Student: The binder covers a surface of loops, strands and a little helix on a MobA/VirD2-like nuclease domain-containing protein from Dorea.

The target sequence is: MSNILIKIVNDDYTNDSSIANMINYIYRTKNCKSKQTEALPIHAYGILTVPPTYASLINDFQAVYISANPENSSRHIWHVIFSYNRSKISKKFRNCIDVIAGSIGLVYPTCYAYHFDSNHIHCHMVISATPFLPAPEPLTGMNLANYITIKMNSSGFTFDINDEGGFLNV

The starting minibinder is: LSKEESELYSAYLKRAGDLEDEVMEKLAKVESGSDEEKELVAEYHRKSKEAYDSFTADFSAASAK

A model of the two together, with the target as the first chain:
């Protein structure tokens, strides 16, 4: 069994509230029951506002989306969950996560956060489905999964990856 | 950003990253569901909020100059 499971969430995220709901969820601003969730560190690339706030992060994602999708009916985001066994914590793995986000963030607004509420550590990564620079092809679940696989393999990690709608990682 | 603003933000990012590294390293050595886990996560959230609030205050003061 690999210590790493990577899940591309199979939701279409076509709702106008998808960006705000997901960013609030991963930074725990929406589901805070007496917790101080606004203090979760923002890891973000491909954004306009520096230093970012949770609100400015949402606004920056929305601005890119609307500029290219005025009909507001296309997918807003991809949501990727990296789960790893916390007894196998590696700075190499965390650097790999940051490199993946930074590389995607050269073209697509991207952010992520770590959650510590289970036996595994979860990294929630949110990727705009809309680029702010020309991209040679649309960002799909398949080519996102392929990119993540290449980066994880080149870093020497053993992992499983799937999306909820498509394929089992071999 | 001014030089002061950039230095404050860079220092905050380093502090926040160090806090993430610390909690992850400590959690690797603690049993899931234990009181030690709950204390580590609570301490991490408290320290992260302190770092963010201090940064926000200092950044606001620098921006007002």
């Amino acid at each position: 069994m690999s210590n790493i499971l990577i899940k591309i969430v199979n939701d279409d995220y076509t709702n106008d509230s998808s960006i705000a709901n997901m960013i609030n969820y991963i930074y725990r601003t929406k589901n805070c029951k007496s917790k101080q969730t606004e203090a979760l560190p923002i890891h973000a690339y491909g954004i306009l506002t520096v230093p970012p706030t949770y609100a400015s992060l949402i606004n920056d994602f929305q601005a890119v989306y609307i500029s290219a999708n005025p009909e507001n009916s296309s997918r807003h985001i991809w949501h990727v969950i990296f789960s790893y066994n916390r007894s196998k914590i590696s700075k190499k793995f965390r650097n790999c996560i940051d490199v993946i986000a930074g590389s995607i963030g050269l073209v697509y607004p991207t952010c992520y956060a770590y959650h510590f509420d289970s036996n595994h550590i979860h990294c929630h990564m949110v990727i705009s489905a809309t680029p702010f620079l020309p991209a040679p092809e649309p960002l799909t679940g398949m080519n996102l999964a392929n990119y993540i696989t290449i980066k994880m393999n080149s870093s020497g990690f053993t992992f499983d990856i799937n999306d909820e709608g498509g394929f089992l990682n071999v | 950003l001014s030089k002061e603003e950039s230095e404050l933000y860079s220092a905050y990012l380093k502090r926040a990253g160090d806090l993430e590294d610390e909690v992850m390293e400590k959690l690797a050595k603690v049993e899931s569901g234990s009181d030690e886990e709950k204390e580590l996560v609570a301490e991490y959230h408290r320290k992260s909020k302190e770092a963010y609030d201090s940064f926000t205050a200092d950044f606001s003061a620098a921006s007002a100059k």

How do they meet?

Tutor: Two binder helices run from the target's Pro51, past Pro41, to a hydrophobic patch around Phe116, bordered by Arg86 and Arg94. All structures and binding effects here are computed rather than measured, so they may be mistaken.

Student: What do Tyr44→Val and His45→Trp do in the binder's second helix?

Tutor: Predicted binding is greatly reduced, so the starting design remains the incumbent, the best so far. Tyr44 rests against the target's Phe116, and His45 grazes its Leu40. The variant cannot be placed reliably, so its contacts are unknown. Valine may be too short, or tryptophan too bulky.

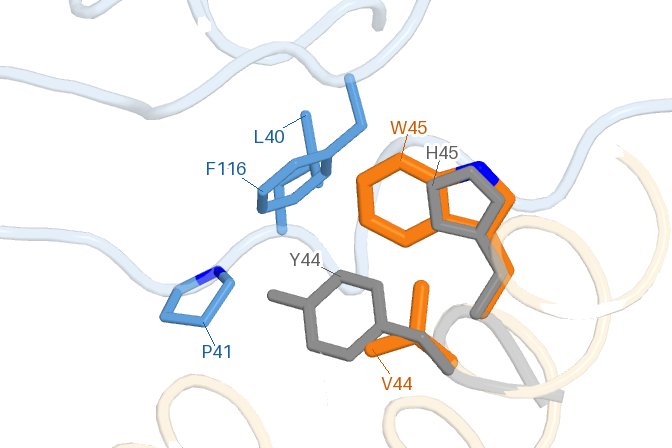
Tyr44→Val and His45→Trp are overlaid on the earlier pose, with old side chains gray, new ones orange, and target Leu40, Pro41 and Phe116 blue. Only one of the repeated predictions is pictured each time, with dashes for its possible hydrogen bonds; the discussion ignores those that don't recur across predictions.

Student: And Tyr12→Ile, in the first helix?

Tutor: It ranks far lower, with no dependable binding mode. Tyr12 only brushes the target's Pro41, so its contacts don't explain such a large loss.

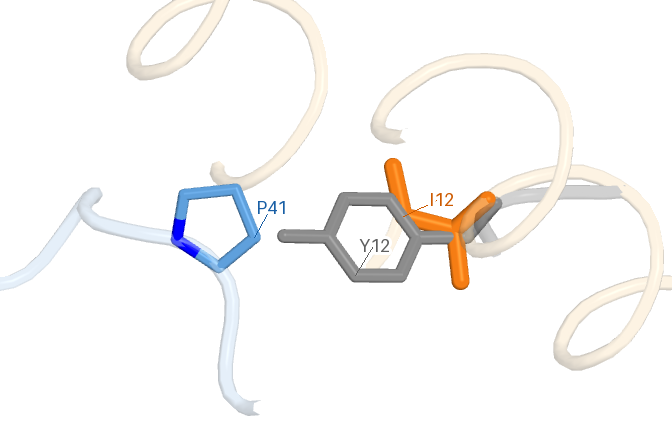
Tyr12→Ile is overlaid on the earlier pose near target Pro41.

Student: What about Ala28→Gln, near that helix's end?

Tutor: Predicted binding is essentially unchanged, and alanine stays. Glutamine keeps alanine's contact with the target's Ser87 and reaches its Ile89, hydrogen bonding to the backbone. That bond may only repay the cost of taking the amide away from water.

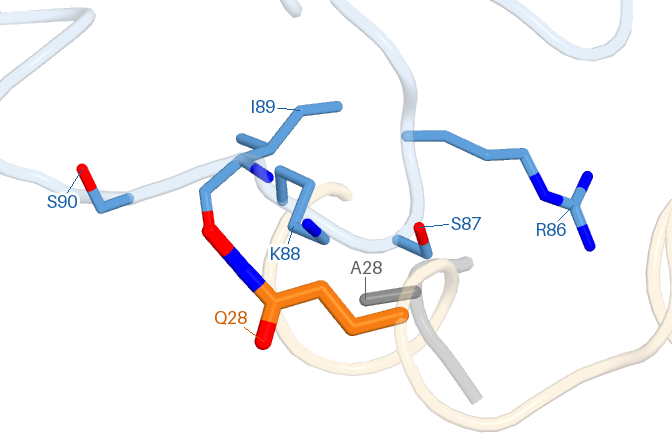
Ala28→Gln appears beside target residues Arg86 to Ser90.

Student: How does Val23→Met with Phe59→Arg fare?

Tutor: The calculation strongly disfavors it. Val23 in the first helix touches the target's Phe116, and Phe59 in the second touches its Pro51. No trustworthy pose emerges afterward. A charge may suit the nonpolar proline poorly, but the longer methionine could also be responsible.

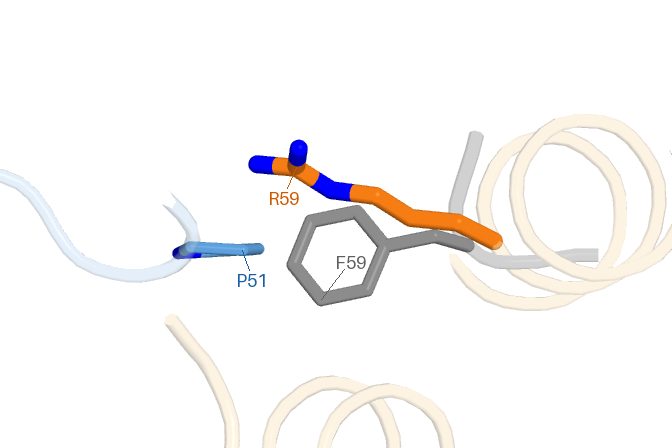
Phe59→Arg is overlaid on the earlier pose near target Pro51.

Student: What happens with Ser48→Met, in the second helix?

Tutor: Predicted binding is improved, and this becomes the incumbent. Serine hardly reaches the target's Ala39, whereas methionine lies against its Pro41. A longer, flexible, nonpolar side chain probably covers a ring that serine cannot reach.

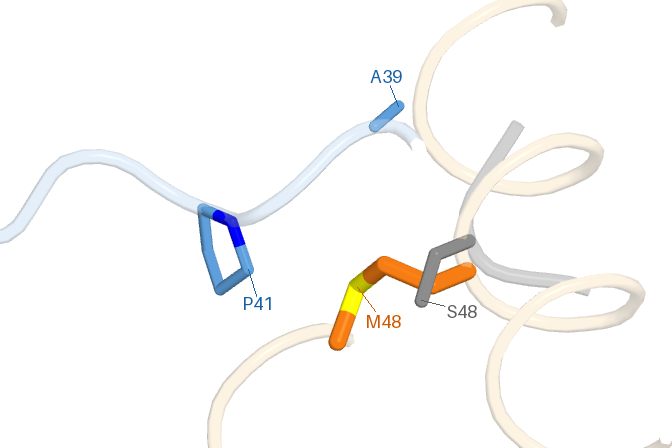
Ser48→Met appears with target Ala39 and Pro41.

Student: From there, what about Glu20→Leu and Glu37→Arg, one in each helix?

Tutor: This step is predicted to be very damaging. Glu20 touches the target's Pro41 and Tyr114, hydrogen bonds to its His43 and forms a salt bridge with its Arg94, while Glu37 pairs with its Arg86. The variant sits differently, with Leu20 skimming target Leu106 and Val107, and Arg37 skimming target Val99 and Ser103. Losing both acids plausibly removes what orients the binder.

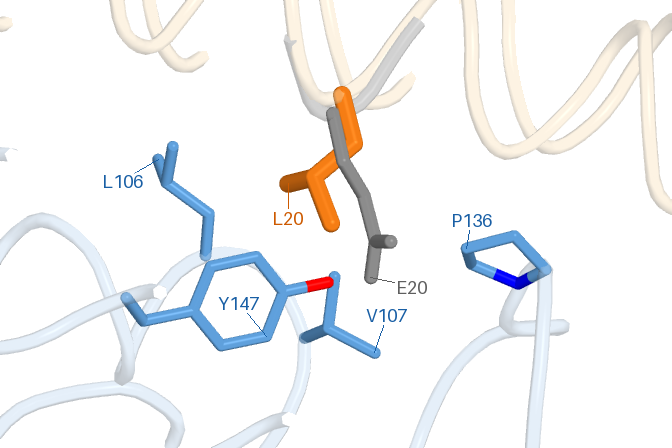
Glu20→Leu appears near target Leu106 and Val107, with the old binder overlaid on the variant's pose.

Student: And Glu20→Ala with Glu31→Gln, in the binder's loop?

Tutor: That ranks far lower, and its placement is uncertain. Alanine cannot make Glu20's polar bonds to the target's His43 and Arg94. Glu31 has only a faint contact with target Arg86, so position 20 is the likelier cause, though it isn't tested alone.

Student: And taking one mutation by itself, Tyr9→Arg in the first helix?

Tutor: It is predicted to destabilize the complex severely. Tyr9 lies against the target's Val50 and Pro51, and the arginine variant finds no convincing position. That nonpolar loop seems to prefer an aromatic ring to a flexible, charged chain.

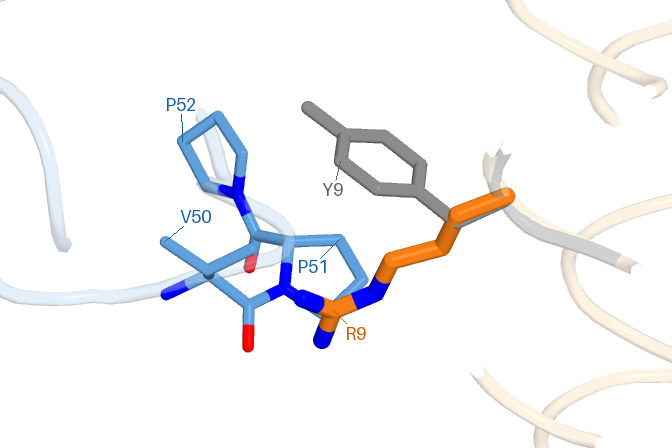
Tyr9→Arg is overlaid on the earlier pose near target Val50, Pro51 and Pro52.

Student: In the series, Glu20→Ala with Glu31→Gln follows that step. What is carried forward?

Tutor: With predicted binding so greatly reduced, the Met48 design remains the incumbent and keeps both glutamates.

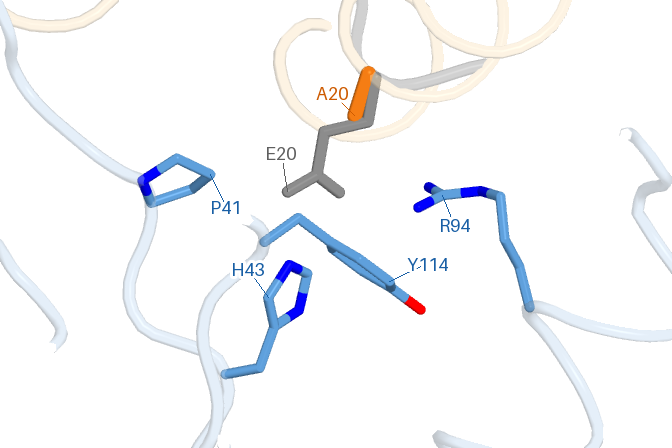
Glu20→Ala is overlaid on the earlier pose near target Pro41, His43, Arg94 and Tyr114.

Student: What do Gly17→Asn and Met24→Phe do in the first helix?

Tutor: Together they are predicted to be advantageous, and both join Met48 in the incumbent. Phe24 meets the same target residues as methionine: Ile89, Arg94, Tyr114, Phe116 and Ile121. Its rigid ring may fill that pocket better. Position 17 trades a glancing contact with target Arg94 for one with Lys91, and replacing glycine may steady the helix. The binder's Tyr9 also gains target Pro52. Neither mutation can take sole credit.

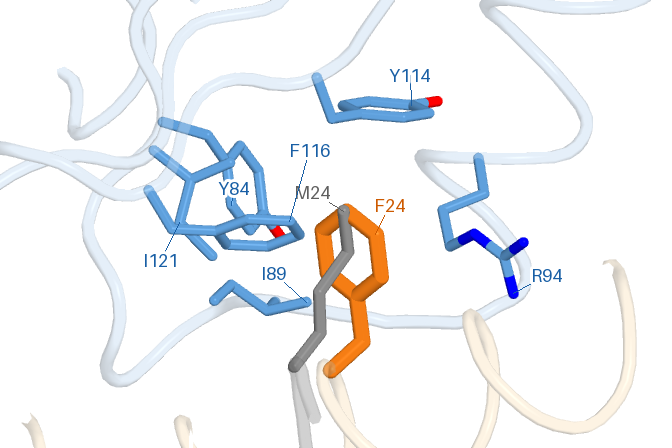
Met24→Phe appears among target Ile89, Arg94, Tyr114, Phe116 and Ile121.

Student: How about Ala28→Glu with Phe59→Leu?

Tutor: The pair ranks far lower. Ala28 only brushes the target's Arg86 and Ser87, while glutamate forms a salt bridge with its Arg94 in a shifted pose. However, Leu59 loses phenylalanine's hold on target Pro51, and the binder's Asp21 loses its bridge to target Lys91. The new charge pair apparently cannot make up for such losses.

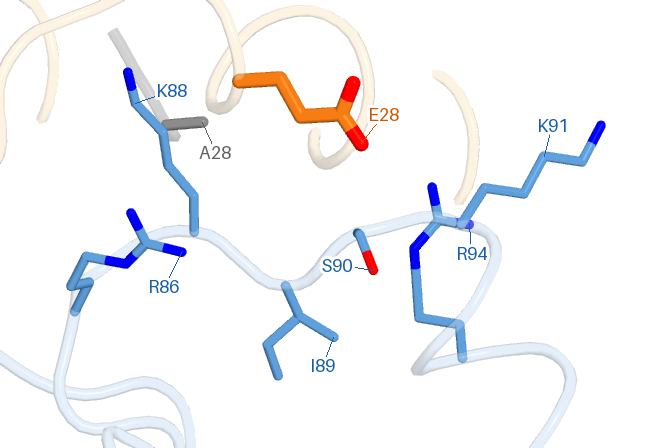
Ala28→Glu appears with target Arg86, Lys91 and Arg94.

Student: What if Phe24→Met accompanies Met48→Phe?

Tutor: Predicted binding is reduced. Met24 keeps the same pocket partners. Phe48 adds the target's Leu40 and Phe116 to Pro41, but the binder's Tyr44 loses Phe116. The new ring may displace its neighbor, or methionine may fill the pocket less well.

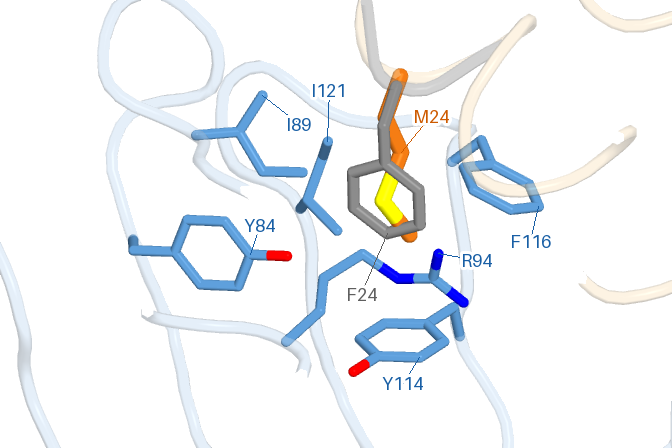
Phe24→Met appears among target Ile89, Tyr114, Phe116 and Ile121.

Student: And Gly33→Asn, in the connecting loop?

Tutor: It is predicted to be tolerated, without displacing the incumbent. Glycine grazes the target's Arg86. Asparagine hydrogen bonds to target Asn119, but the binder's Ser32 gives up its own bond there, which looks like an even exchange.

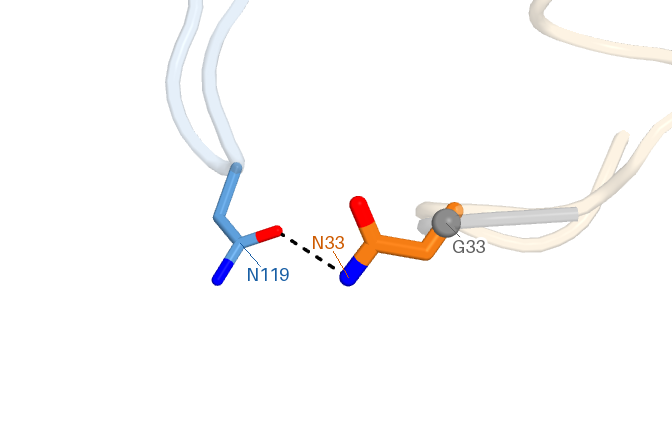
Gly33→Asn appears beside target Asn119.

Student: What comes of Val23→Glu with Phe24→Gln?

Tutor: They are strongly disfavored by the calculation. The binder shifts, and Glu23 has no stable partner in place of the target's Phe116. Gln24 leaves the pocket, touching target Ser90 and bonding to the backbone of Ile89 and Lys91. The binder's Glu20 also loses its bond to target His43. Polar side chains probably cover this hydrophobic patch poorly.

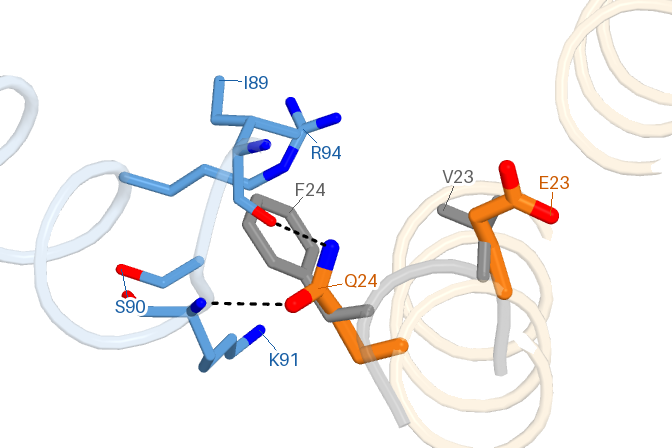
Val23→Glu and Phe24→Gln appear near target Ile89, Ser90 and Lys91, with the old binder overlaid on the variant's pose.

Student: And Phe24→Leu with Ala28→Val?

Tutor: Predicted binding is sharply reduced. Leucine stays in the pocket but misses the target's Tyr114, while Val28 meets its Ile89 instead of brushing Arg86 and Ser87. Leucine may underfill the site, or branched valine may suit the helix poorly.

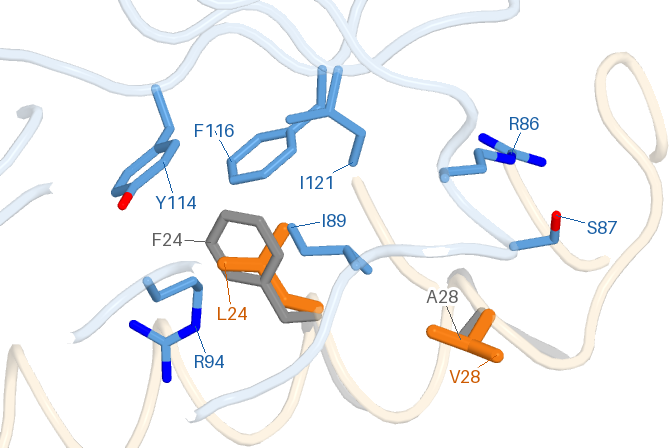
Phe24→Leu and Ala28→Val appear with target Ile89, Tyr114 and Phe116.

Student: What about Phe24→Tyr with Met48→Glu?

Tutor: This step ranks far lower. Tyr24 exchanges the target's Tyr114 for Tyr84, and Glu48 still touches its Pro41. The binder's Leu1, Lys49 and Tyr52 lose target Pro51, Thr37 and Ala39, respectively. Burying a hydroxyl, or setting a charge against proline, could each be costly.

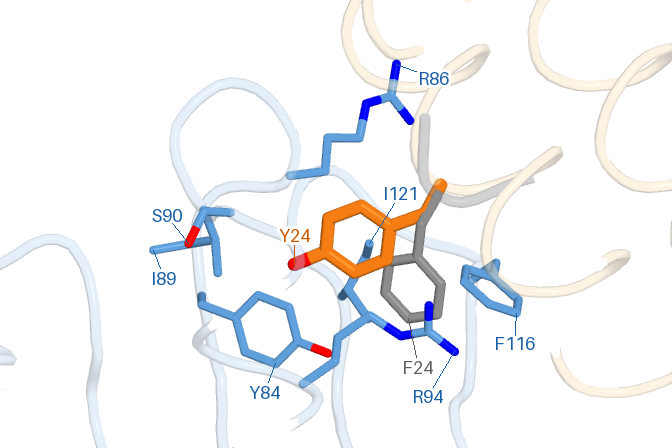
Phe24→Tyr appears among target Tyr84, Ile89, Phe116 and Ile121.

Student: How does Phe59→Met compare?

Tutor: It ranks about level, so phenylalanine stays. Both rest on the target's Pro51, suggesting that this contact doesn't require an aromatic ring.

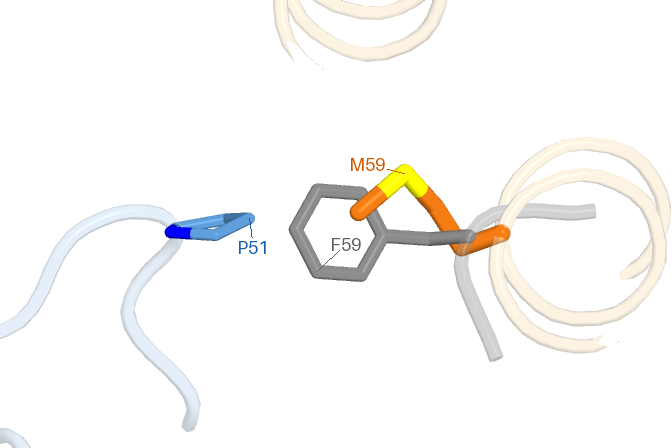
Phe59→Met appears beside target Pro51.

Student: And Ser32→Pro, in the loop?

Tutor: Predicted binding is about unchanged, and the incumbent stands. Serine's hydrogen bond to the target's Asn119 gives way to packing against its Arg86 and Asn119, which may compensate.

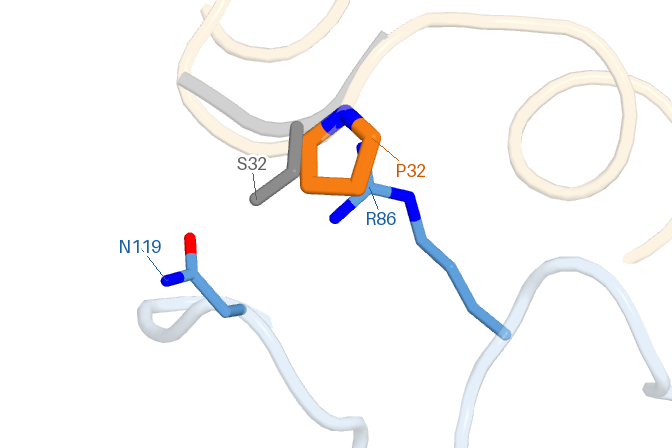
Ser32→Pro appears with target Arg86 and Asn119.

Student: Which design is best overall?

Tutor: The one carrying Gly17→Asn, Met24→Phe and Ser48→Met ranks far higher than the start, with a confidently predicted interface.

Its sequence is: LSKEESELYSAYLKRANDLEDEVFEKLAKVESGSDEEKELVAEYHRKMKEAYDSFTADFSAASAK

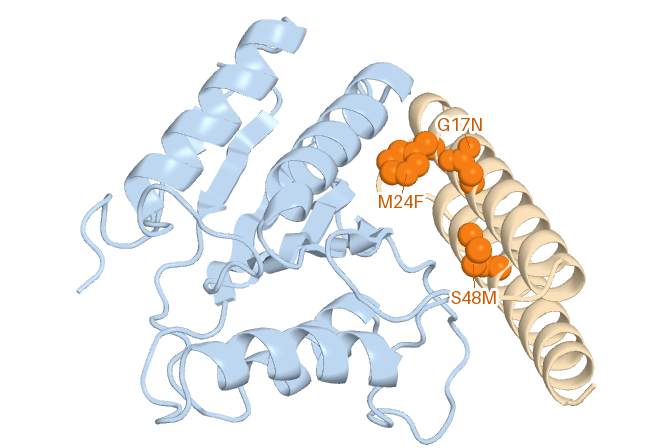
The whole complex shows the target pale blue, the binder pale orange and the side chains changed from the start as orange spheres.

Student: So what does this target want from a binder?

Tutor: The predictions favor well-fitted nonpolar side chains: Phe24 in the target's pocket between Ile89, Tyr114, Phe116 and Ile121, Val23 and Tyr44 against its Phe116, and Met48 on its Pro41. At the target's Pro51, they favor binder Tyr9, with phenylalanine or methionine at 59. Binder acids supply the polar contacts, with Glu20 facing target His43, Asp21 facing Lys91 and Arg94, and Glu37 facing Arg86.

They argue against removing Glu20, replacing Tyr12 with isoleucine, or putting charged or polar groups on the nonpolar patches, though much of that evidence comes from paired mutations. New hydrogen bonds in and beside the binder's loop bring no clear predicted gain.